# Designing a minibinder against a U2A'/phosphoprotein 32 family A C-terminal domain-containing protein from Neoptera

Target sequence: MAKRLTEEMVIARTKISDLSKIKRLNCWGSELVDVSLLRRIPNVEVLSLSINKIDTLVDFQFCKRLEELYIRQNDIRNLHEVVYLQNLTNLKNLWLGENPCCNTDGYRLAVIKALPQLQKLDNVAITQEELRDSQRRGKALCHPEDAHEESEEEYVAEVA

Starting binder: MTALEIFKKYGNDLEALKKALERFVDEHGLKPLYKFIKSDNPEEIHDAFKRWLVKNGLIHLYQ

The two are predicted to dock like this:
């Protein structure tokens, strides 16, 4: 049974009952999986959701004013999930460390390539050299819905 | 209260978090080993505190 971020939790943590006025939210260590309520918190600028069980970034794309996202020690397995953050033009700081997706070969350059607006990743400043390297040789990521799923190849030939 | 429970409870209140961590250190007799964590970012404080526990062989106090 998945634990859900609720309006009650948010109000208790922020002391702000109008969700549209929330700029900073920390729901640290709350065993959360479902954060779809974020779709009703569009003006948030700083989100700290570390030490939860969140496995997708889909709901964060609705937080158009987001500048800092802390989501350390969660359950993001598919690195392609970061593509949901691409249109967050104000996003400067992302801490995604200690998620399963961090074990992906070429992790850091792939994230920098996907999110060139970032200034800091996993609490380490992004250098101009890294930005150039990511554009030249970073692995391209795509929306998880469009990502190729090689584990289910099934040995079926592509039908034209 | 474990260290993780302190962070879960006080993560939204920096002053309360720091006070609770100092109490935790005192209650476990760890004050001589404790290095003050200079940060106003609870994420950095958590990372640094957990690493400090690991470095001193105290990870059993975390959770």
């Amino acid at each position: 049974m998945a634990k859900r971020l609720t309006e009650e939790m948010v109000i208790a943590r922020t002391k702000i009952s109008d969700l549209s006025k929330i700029k900073r939210l920390n729901c640290w260590g709350s065993e959360l999986v479902d954060v779809s309520l974020l779709r009703r918190i569009p003006n948030v600028e700083v989100l700290s959701l570390s030490i939860n069980k969140i496995d997708t970034l889909v709901d964060f794309q609705f937080c158009k004013r987001l500048e800092e996202l802390y989501i350390r020690q969660n359950d993001i397995r598919n690195l392609h999930e970061v593509v949901y953050l691409q249109n967050l033009t104000n996003l400067k700081n992302l801490w995604l460390g200690e998620n399963p997706c961090c074990n992906t070969d070429g992790y850091r350059l792939a994230v920098i390539k996907a999110l060139p607006q970032l200034q800091k990743l996993d609490n380490v400043a992004i250098t101009q050299e890294e930005l150039r390297d990511s554009q030249r040789r970073g692995k391209a990521l795509c929306h998880p819905e469009d990502a190729h799923e090689e584990s289910e190849e099934e040995y079926v030939a592509e039908v034209a | 209260m474990t260290a993780l429970e302190i962070f879960k409870k006080y993560g939204n209140d920096l002053e309360a978090l720091k006070k609770a961590l100092e109490r935790f250190v005192d209650e476990h007799g760890l004050k001589p080993l404790y290095k003050f964590i200079k940060s106003d970012n609870p994420e950095e404080i958590h990372d640094a505190f957990k690493r400090w526990l690991v470095k001193n062989g105290l990870i059993h106090l975390y959770q």

All structures and binding effects described here were inferred by computation, not observed in experiments.

## Step 1: p.Gly11Ser, p.Glu43Asp and p.Asp47Ser

The binder's Gly11 made a backbone hydrogen bond to target Asn26. In binder helix 4, Glu43 hydrogen-bonded to target Ser48 and Ser50, lay against Tyr70 and Trp95, and formed a salt bridge with Arg72. Binder Asp47 touched target Trp95, near the like-charged Glu98.

Predicted affinity was essentially unchanged, so the starting design remained the running best. Ser11 added hydrogen bonds to target Asn26, and Ser47 removed the charge clash, without net benefit. Asp43 kept the glutamate's partners, suggesting that either acid fits.

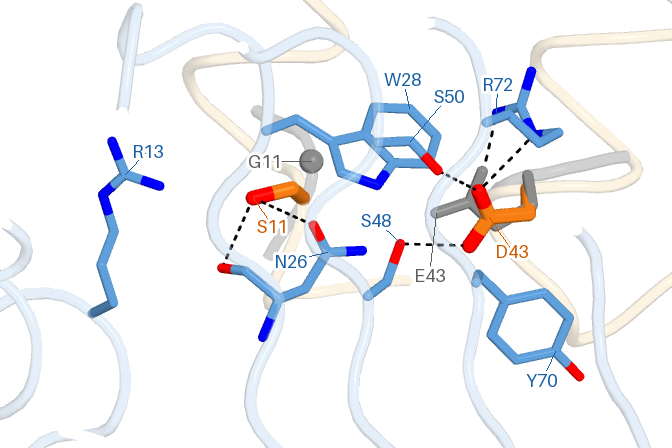
The p.Glu43Asp and p.Gly11Ser sites near target Asn26, Ser48, Ser50 and Arg72, with old side chains gray, new ones orange and target residues blue. Only one of the repeated predictions is pictured each time, with dashes for its possible hydrogen bonds; the text follows the consensus of the predictions, so the two can differ.

## Step 2: p.Pro42Phe and p.Glu43Arg

Binder Pro42 rested on target Trp28, next to Glu43 and its salt bridge. The pair was predicted to destabilize the complex severely, and no reliable pose emerged. Arg43 would bring a positive charge up to target Arg72, although the bulky Phe42 may also have contributed.

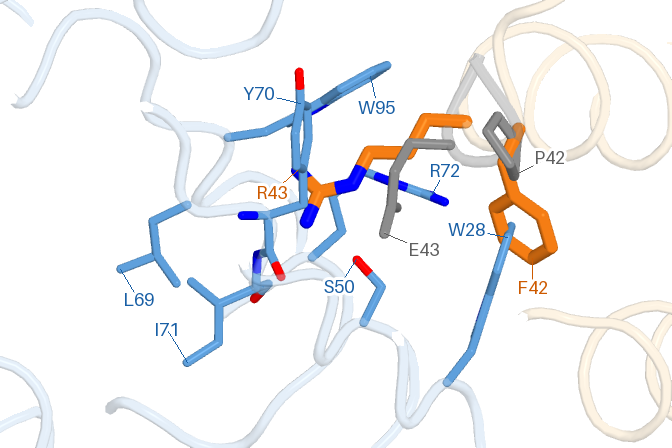
The p.Glu43Arg and p.Pro42Phe variant laid onto the earlier pose, near target Trp28, Tyr70 and Arg72.

## Step 3: p.Glu43Val and p.His46Tyr

One turn beyond Glu43, binder His46 lay against target Trp28 and Ile51 and hydrogen-bonded to Arg72. Predicted affinity fell sharply with both replaced, and the binder's placement became uncertain. Valine cannot reproduce the acid's polar bonds, and tyrosine may be too large for the histidine's space.

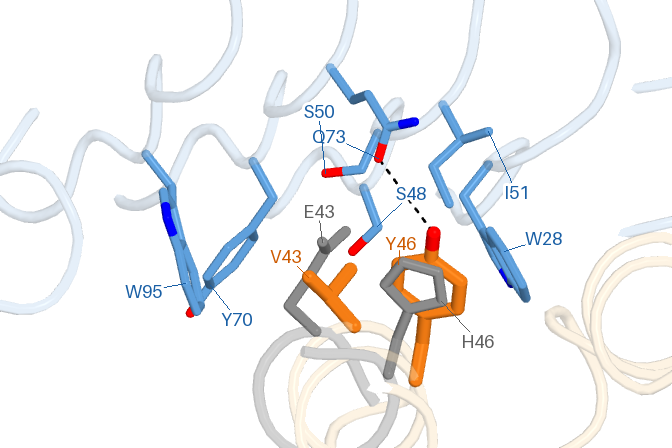
The p.Glu43Val and p.His46Tyr sites with target Trp28, Ser48, Ser50 and Ile51.

## Step 4: p.Glu44Leu and p.His46Lys

Binder Glu44 only grazed target Trp95 and Asn123, whereas His46 sat firmly in the interface. This variant had much lower predicted affinity and no dependable pose, even with Glu43 intact. Lys46 may have been repelled by target Arg72, but its effect was not separated from that of Leu44.

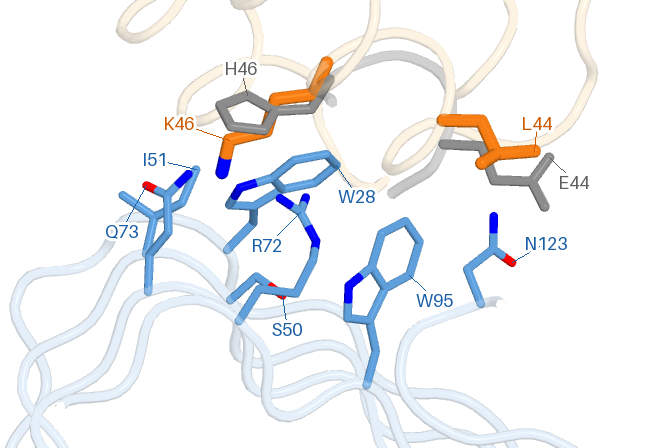
The p.His46Lys and p.Glu44Leu variant laid onto the earlier pose, near target Trp28, Arg72 and Trp95.

## Step 5: p.Glu43Gln

This substitution exchanged the carboxylate that bound target Ser48, Ser50 and Arg72 for an amide. Alone, it was predicted to destabilize the complex greatly, leaving no convincing pose. Glutamine is about the size of glutamate and can still hydrogen-bond, so the negative charge was probably what mattered.

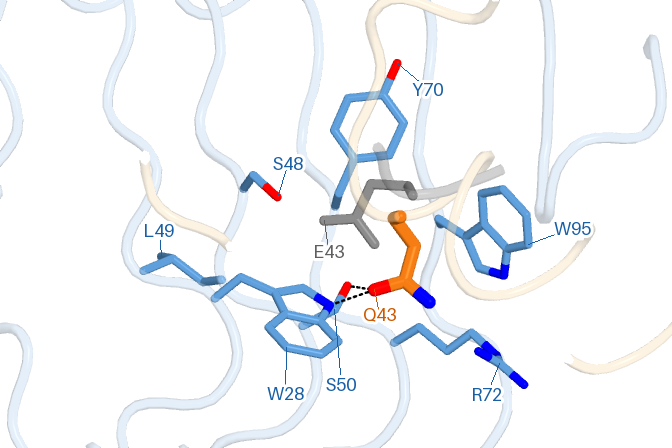
The p.Glu43Gln site with target Ser48, Ser50 and Arg72.

## Step 6: p.Pro42Gln and p.Glu43Phe

These substitutions replaced the binder's proline on target Trp28 and its acid beside Arg72. Predicted affinity was far lower, and the binder could not be placed reliably. Despite the nearby target aromatics Tyr70 and Trp95, a ring apparently could not stand in for the charge. The effect of Gln42 remained unknown.

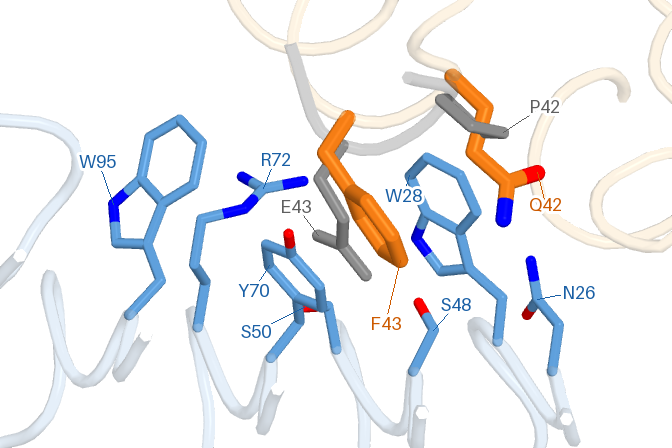
The p.Glu43Phe and p.Pro42Gln variant laid onto the earlier pose, near target Trp28, Tyr70 and Trp95.

## Step 7: p.Leu4Val, p.Lys8Tyr and p.Glu43Lys

In binder helix 1, Leu4 touched target Ile51 and Lys8 touched Gly29, while Glu43 paired with Arg72. Heavy destabilization was predicted, with no trustworthy pose. Charge reversal at position 43 could account for this, so little can be inferred about the helix 1 substitutions.

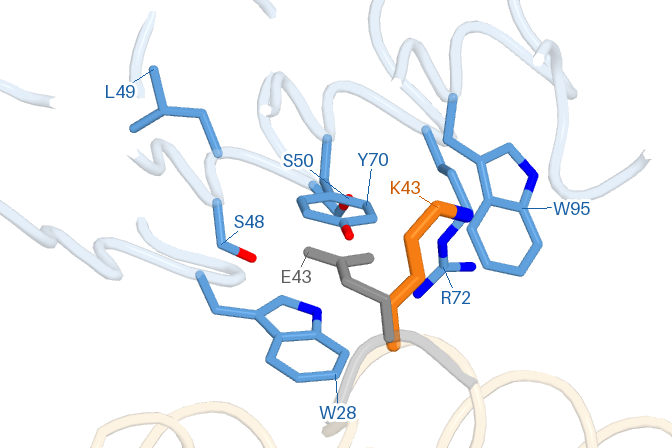
The variant carrying p.Glu43Lys laid onto the earlier pose, near target Ser48, Ser50 and Arg72.

## Step 8: p.Lys50Gln

Binder Lys50, in helix 4, brushed target Gln73 and Glu98. Glutamine left predicted affinity about level and was not kept. It hydrogen-bonded to target Gln73, perhaps just trading one weak peripheral interaction for another.

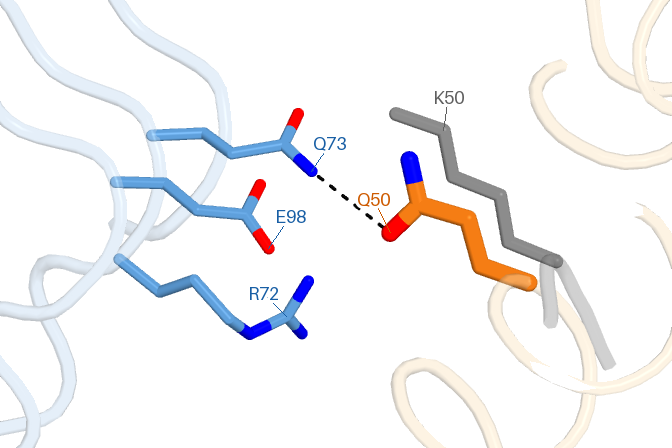
The p.Lys50Gln site with target Gln73 and Glu98.

## Step 9: p.Asn12Ser and p.Val54Ile

The binder's loop residue Asn12 touched target Arg13 and Asn26, hydrogen-bonding to the latter's backbone. Binder Val54 had no lasting target contact. The pair was predicted to be roughly neutral, and the starting design stayed the running best. Ser12 made only faint contact and Ile54 no steady one, suggesting that the asparagine's bond was dispensable.

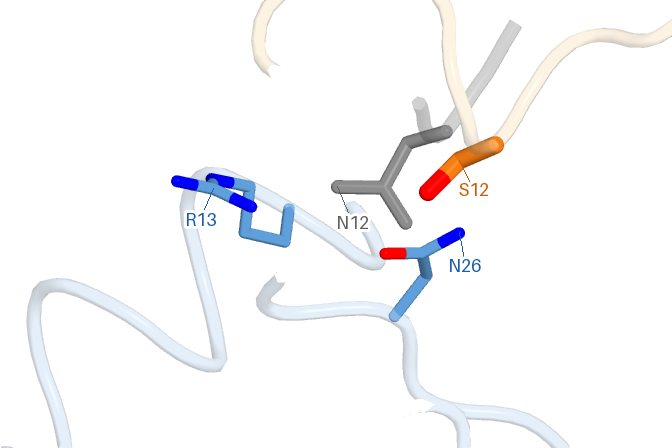
The p.Asn12Ser site with target Arg13 and Asn26.

## Step 10: p.Asn12Ser, p.Glu22Arg and p.Glu43Asp

Binder Asn12 lay beside target Asn26 and Glu43 beside Arg72, while Glu22, in helix 2, had no steady partner. Together, the substitutions were predicted to stabilize the complex, and all three entered the running best.

Ser12 hydrogen-bonded to the backbone of target Asn26 and Trp28. Asp43 retained the acid's network, adding contact with target Trp28 and a backbone hydrogen bond to Arg72. Binder Lys8 also reached target Ile51, while Arg22 made no regular contact. The binder may have seated more closely, but Ser12 and Asp43 had each appeared in a neutral step, so no single substitution can take the credit.

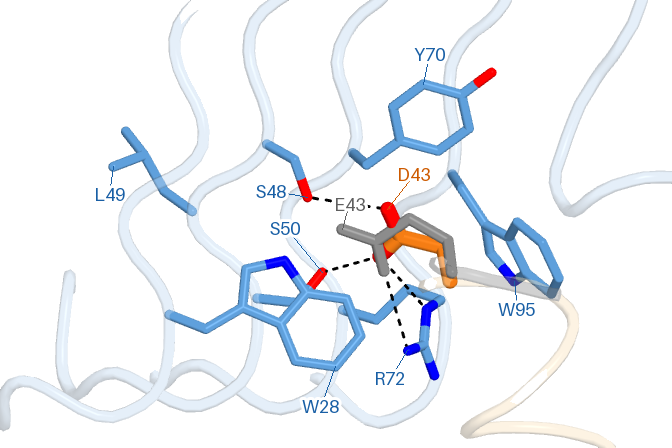
The p.Glu43Asp site with target Trp28, Ser48, Ser50 and Arg72.

## Step 11: p.Phe7Ala

Binder Phe7, in helix 1, leaned on target Trp28. Predicted affinity was higher with alanine, which was carried forward. Ala7 still touched target Trp28, so the contacts do not explain the gain, though removing the ring may have eased crowding.

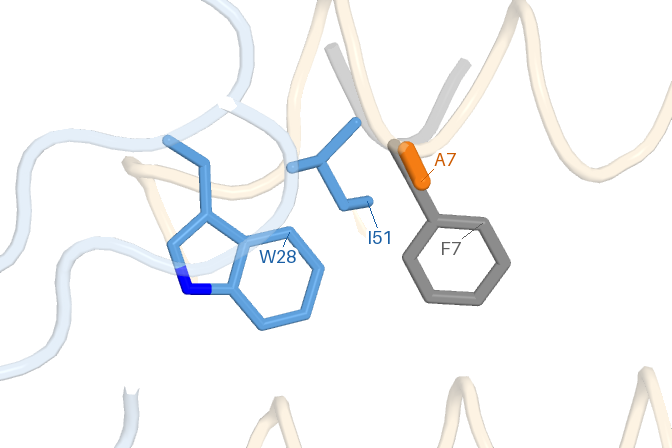
The p.Phe7Ala site with target Trp28 and Ile51.

## Step 12: p.Ser12Asn, p.Asp43Glu and p.His46Met

Binder Ser12 bonded to the backbone of target Trp28, while Asp43 and His46 both engaged Arg72. The variant was predicted to destabilize the complex markedly.

Asn12 bonded to the target's Asn26 backbone, and Glu43 kept the salt bridge. Met46 touched target Trp28 but lost Ile51 and the bond to Arg72, and binder Tyr62 lost its bond to target Gln73. Losing the histidine is a plausible cause, although reversing two substitutions from step 10 may also have mattered.

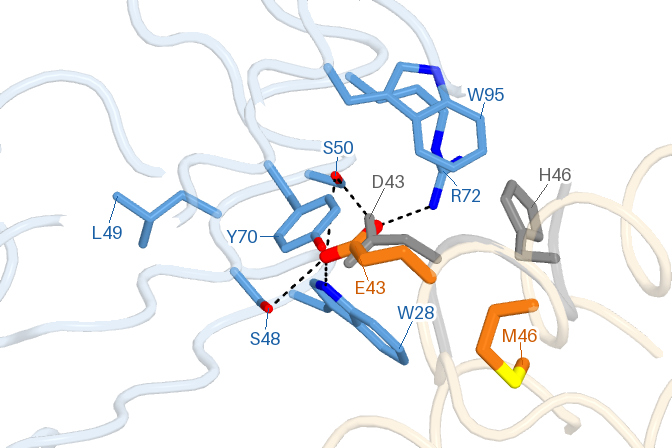
The p.Asp43Glu and p.His46Met sites with target Trp28, Ser50 and Arg72.

## Step 13: p.Leu17Phe and p.Lys35Pro

Neither Leu17 in binder helix 2 nor Lys35 in helix 3 contacted the target consistently. The pair raised predicted affinity and gave a new running best. Phe17 reached target Trp28, possibly using room left by p.Phe7Ala. Pro35 made no steady contact, but an indirect contribution cannot be excluded.

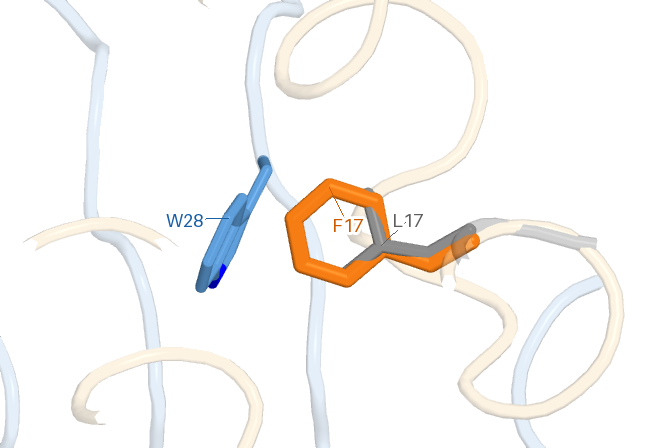
The p.Leu17Phe site with target Trp28.

## Step 14: p.Glu15Pro

Binder Glu15, in helix 2, had no regular target partner. With proline there, predicted affinity was much lower.

Pro15 made no steady contact either, but the interface shifted. Binder Leu4, Ala7 and Lys8 lost their hold on target Ile51, Trp28 and Gly29, respectively. Binder Asp13 gained a salt bridge with target Arg13, Leu14 met target Trp28, and Glu44 met target Asn123. Proline's rigid backbone may have disturbed helix 2 and displaced helix 1.

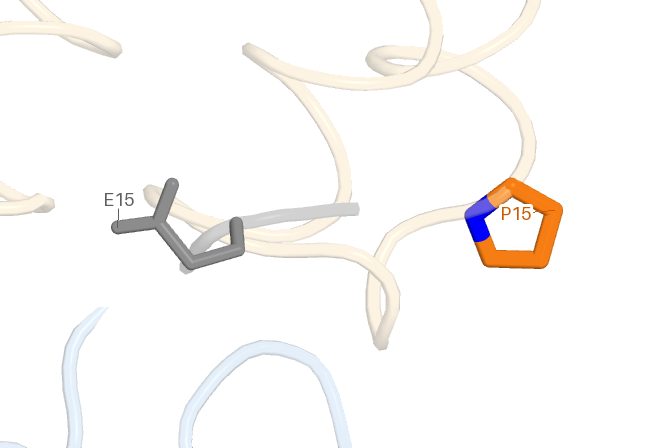
The p.Glu15Pro site, with the old binder laid onto the new pose and no target residue close enough to draw.

## Step 15: p.Ala3Leu, p.Ser39Asn and p.Glu44Val

Binder Ala3 in helix 1 and Ser39 in a loop lacked steady contacts, while Glu44 now rested on target Trp95. The set was predicted to destabilize the complex strongly, and no credible pose was found. Valine's branched side chain may suit helix 4 poorly, but the cause was not isolated.

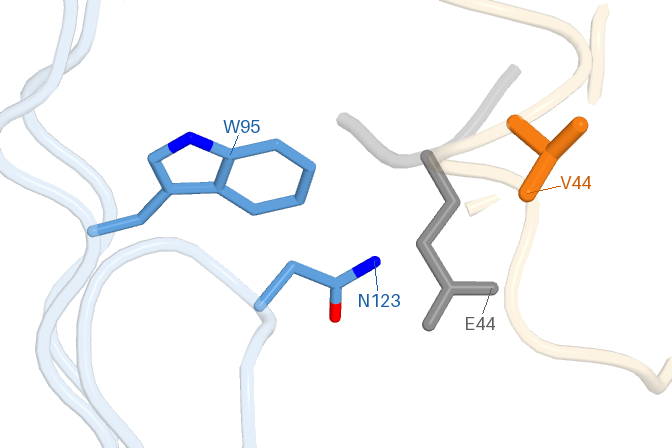
The variant carrying p.Glu44Val laid onto the earlier pose, near target Trp95 and Asn123.

## Step 16: p.Leu4Ile, p.Phe17Leu and p.Glu44Ser

Binder Leu4, Phe17 and Glu44 touched target Ile51, Trp28 and Trp95, respectively. Replacing them lowered predicted affinity greatly. Ile4 preserved its contact, but Leu17 and Ser44 only skimmed their tryptophans, so looser packing at both may explain the loss.

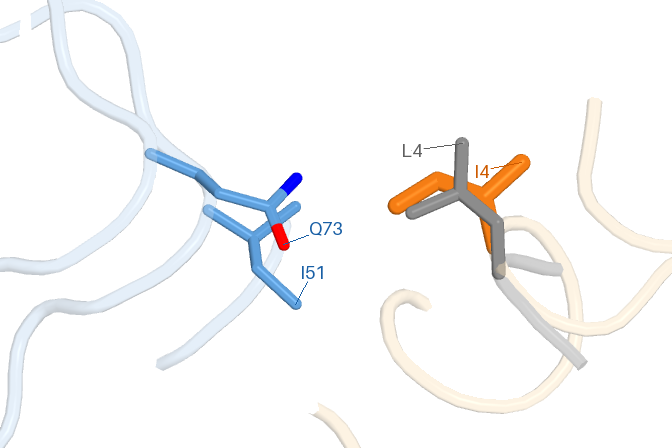
The p.Leu4Ile site with target Ile51 and Gln73.

## The final design

The overall best came from step 13 and carried p.Phe7Ala, p.Asn12Ser, p.Leu17Phe, p.Glu22Arg, p.Lys35Pro and p.Glu43Asp. Its interface was confidently modelled, and its predicted affinity was far higher than the starting design's.

Final binder: MTALEIAKKYGSDLEAFKKALRRFVDEHGLKPLYPFIKSDNPDEIHDAFKRWLVKNGLIHLYQ

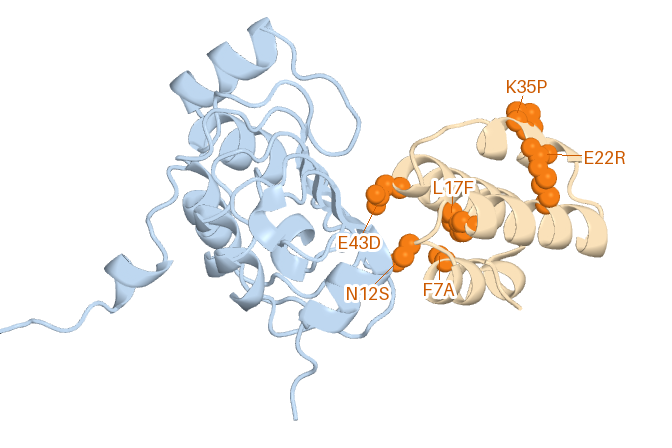
The final complex, with the target pale blue, the binder pale orange and side chains that differ from the start as orange spheres.

## What this target wants from a binder

Above all, the predictions favor an acid, aspartate or glutamate, at binder position 43, facing target Ser48, Ser50 and Arg72. They also favor keeping His46, which combines packing on target Trp28 and Ile51 with a hydrogen bond to Arg72.

Around target Trp28, the favored binder had a small residue at 7, phenylalanine at 17, proline at 42 and a backbone-binding serine at 12. Binder Leu4 and Lys8 covered target Ile51, and Glu44 lay on target Trp95. Of these, only Ala7 was tested alone.

The predictions argue against neutral or positive residues at binder position 43 and proline at 15. Replacing His46 or Glu44 also looked risky, though each was changed only alongside other residues. Extra hydrogen bonds from binder positions 11 and 50 brought no evident predicted gain.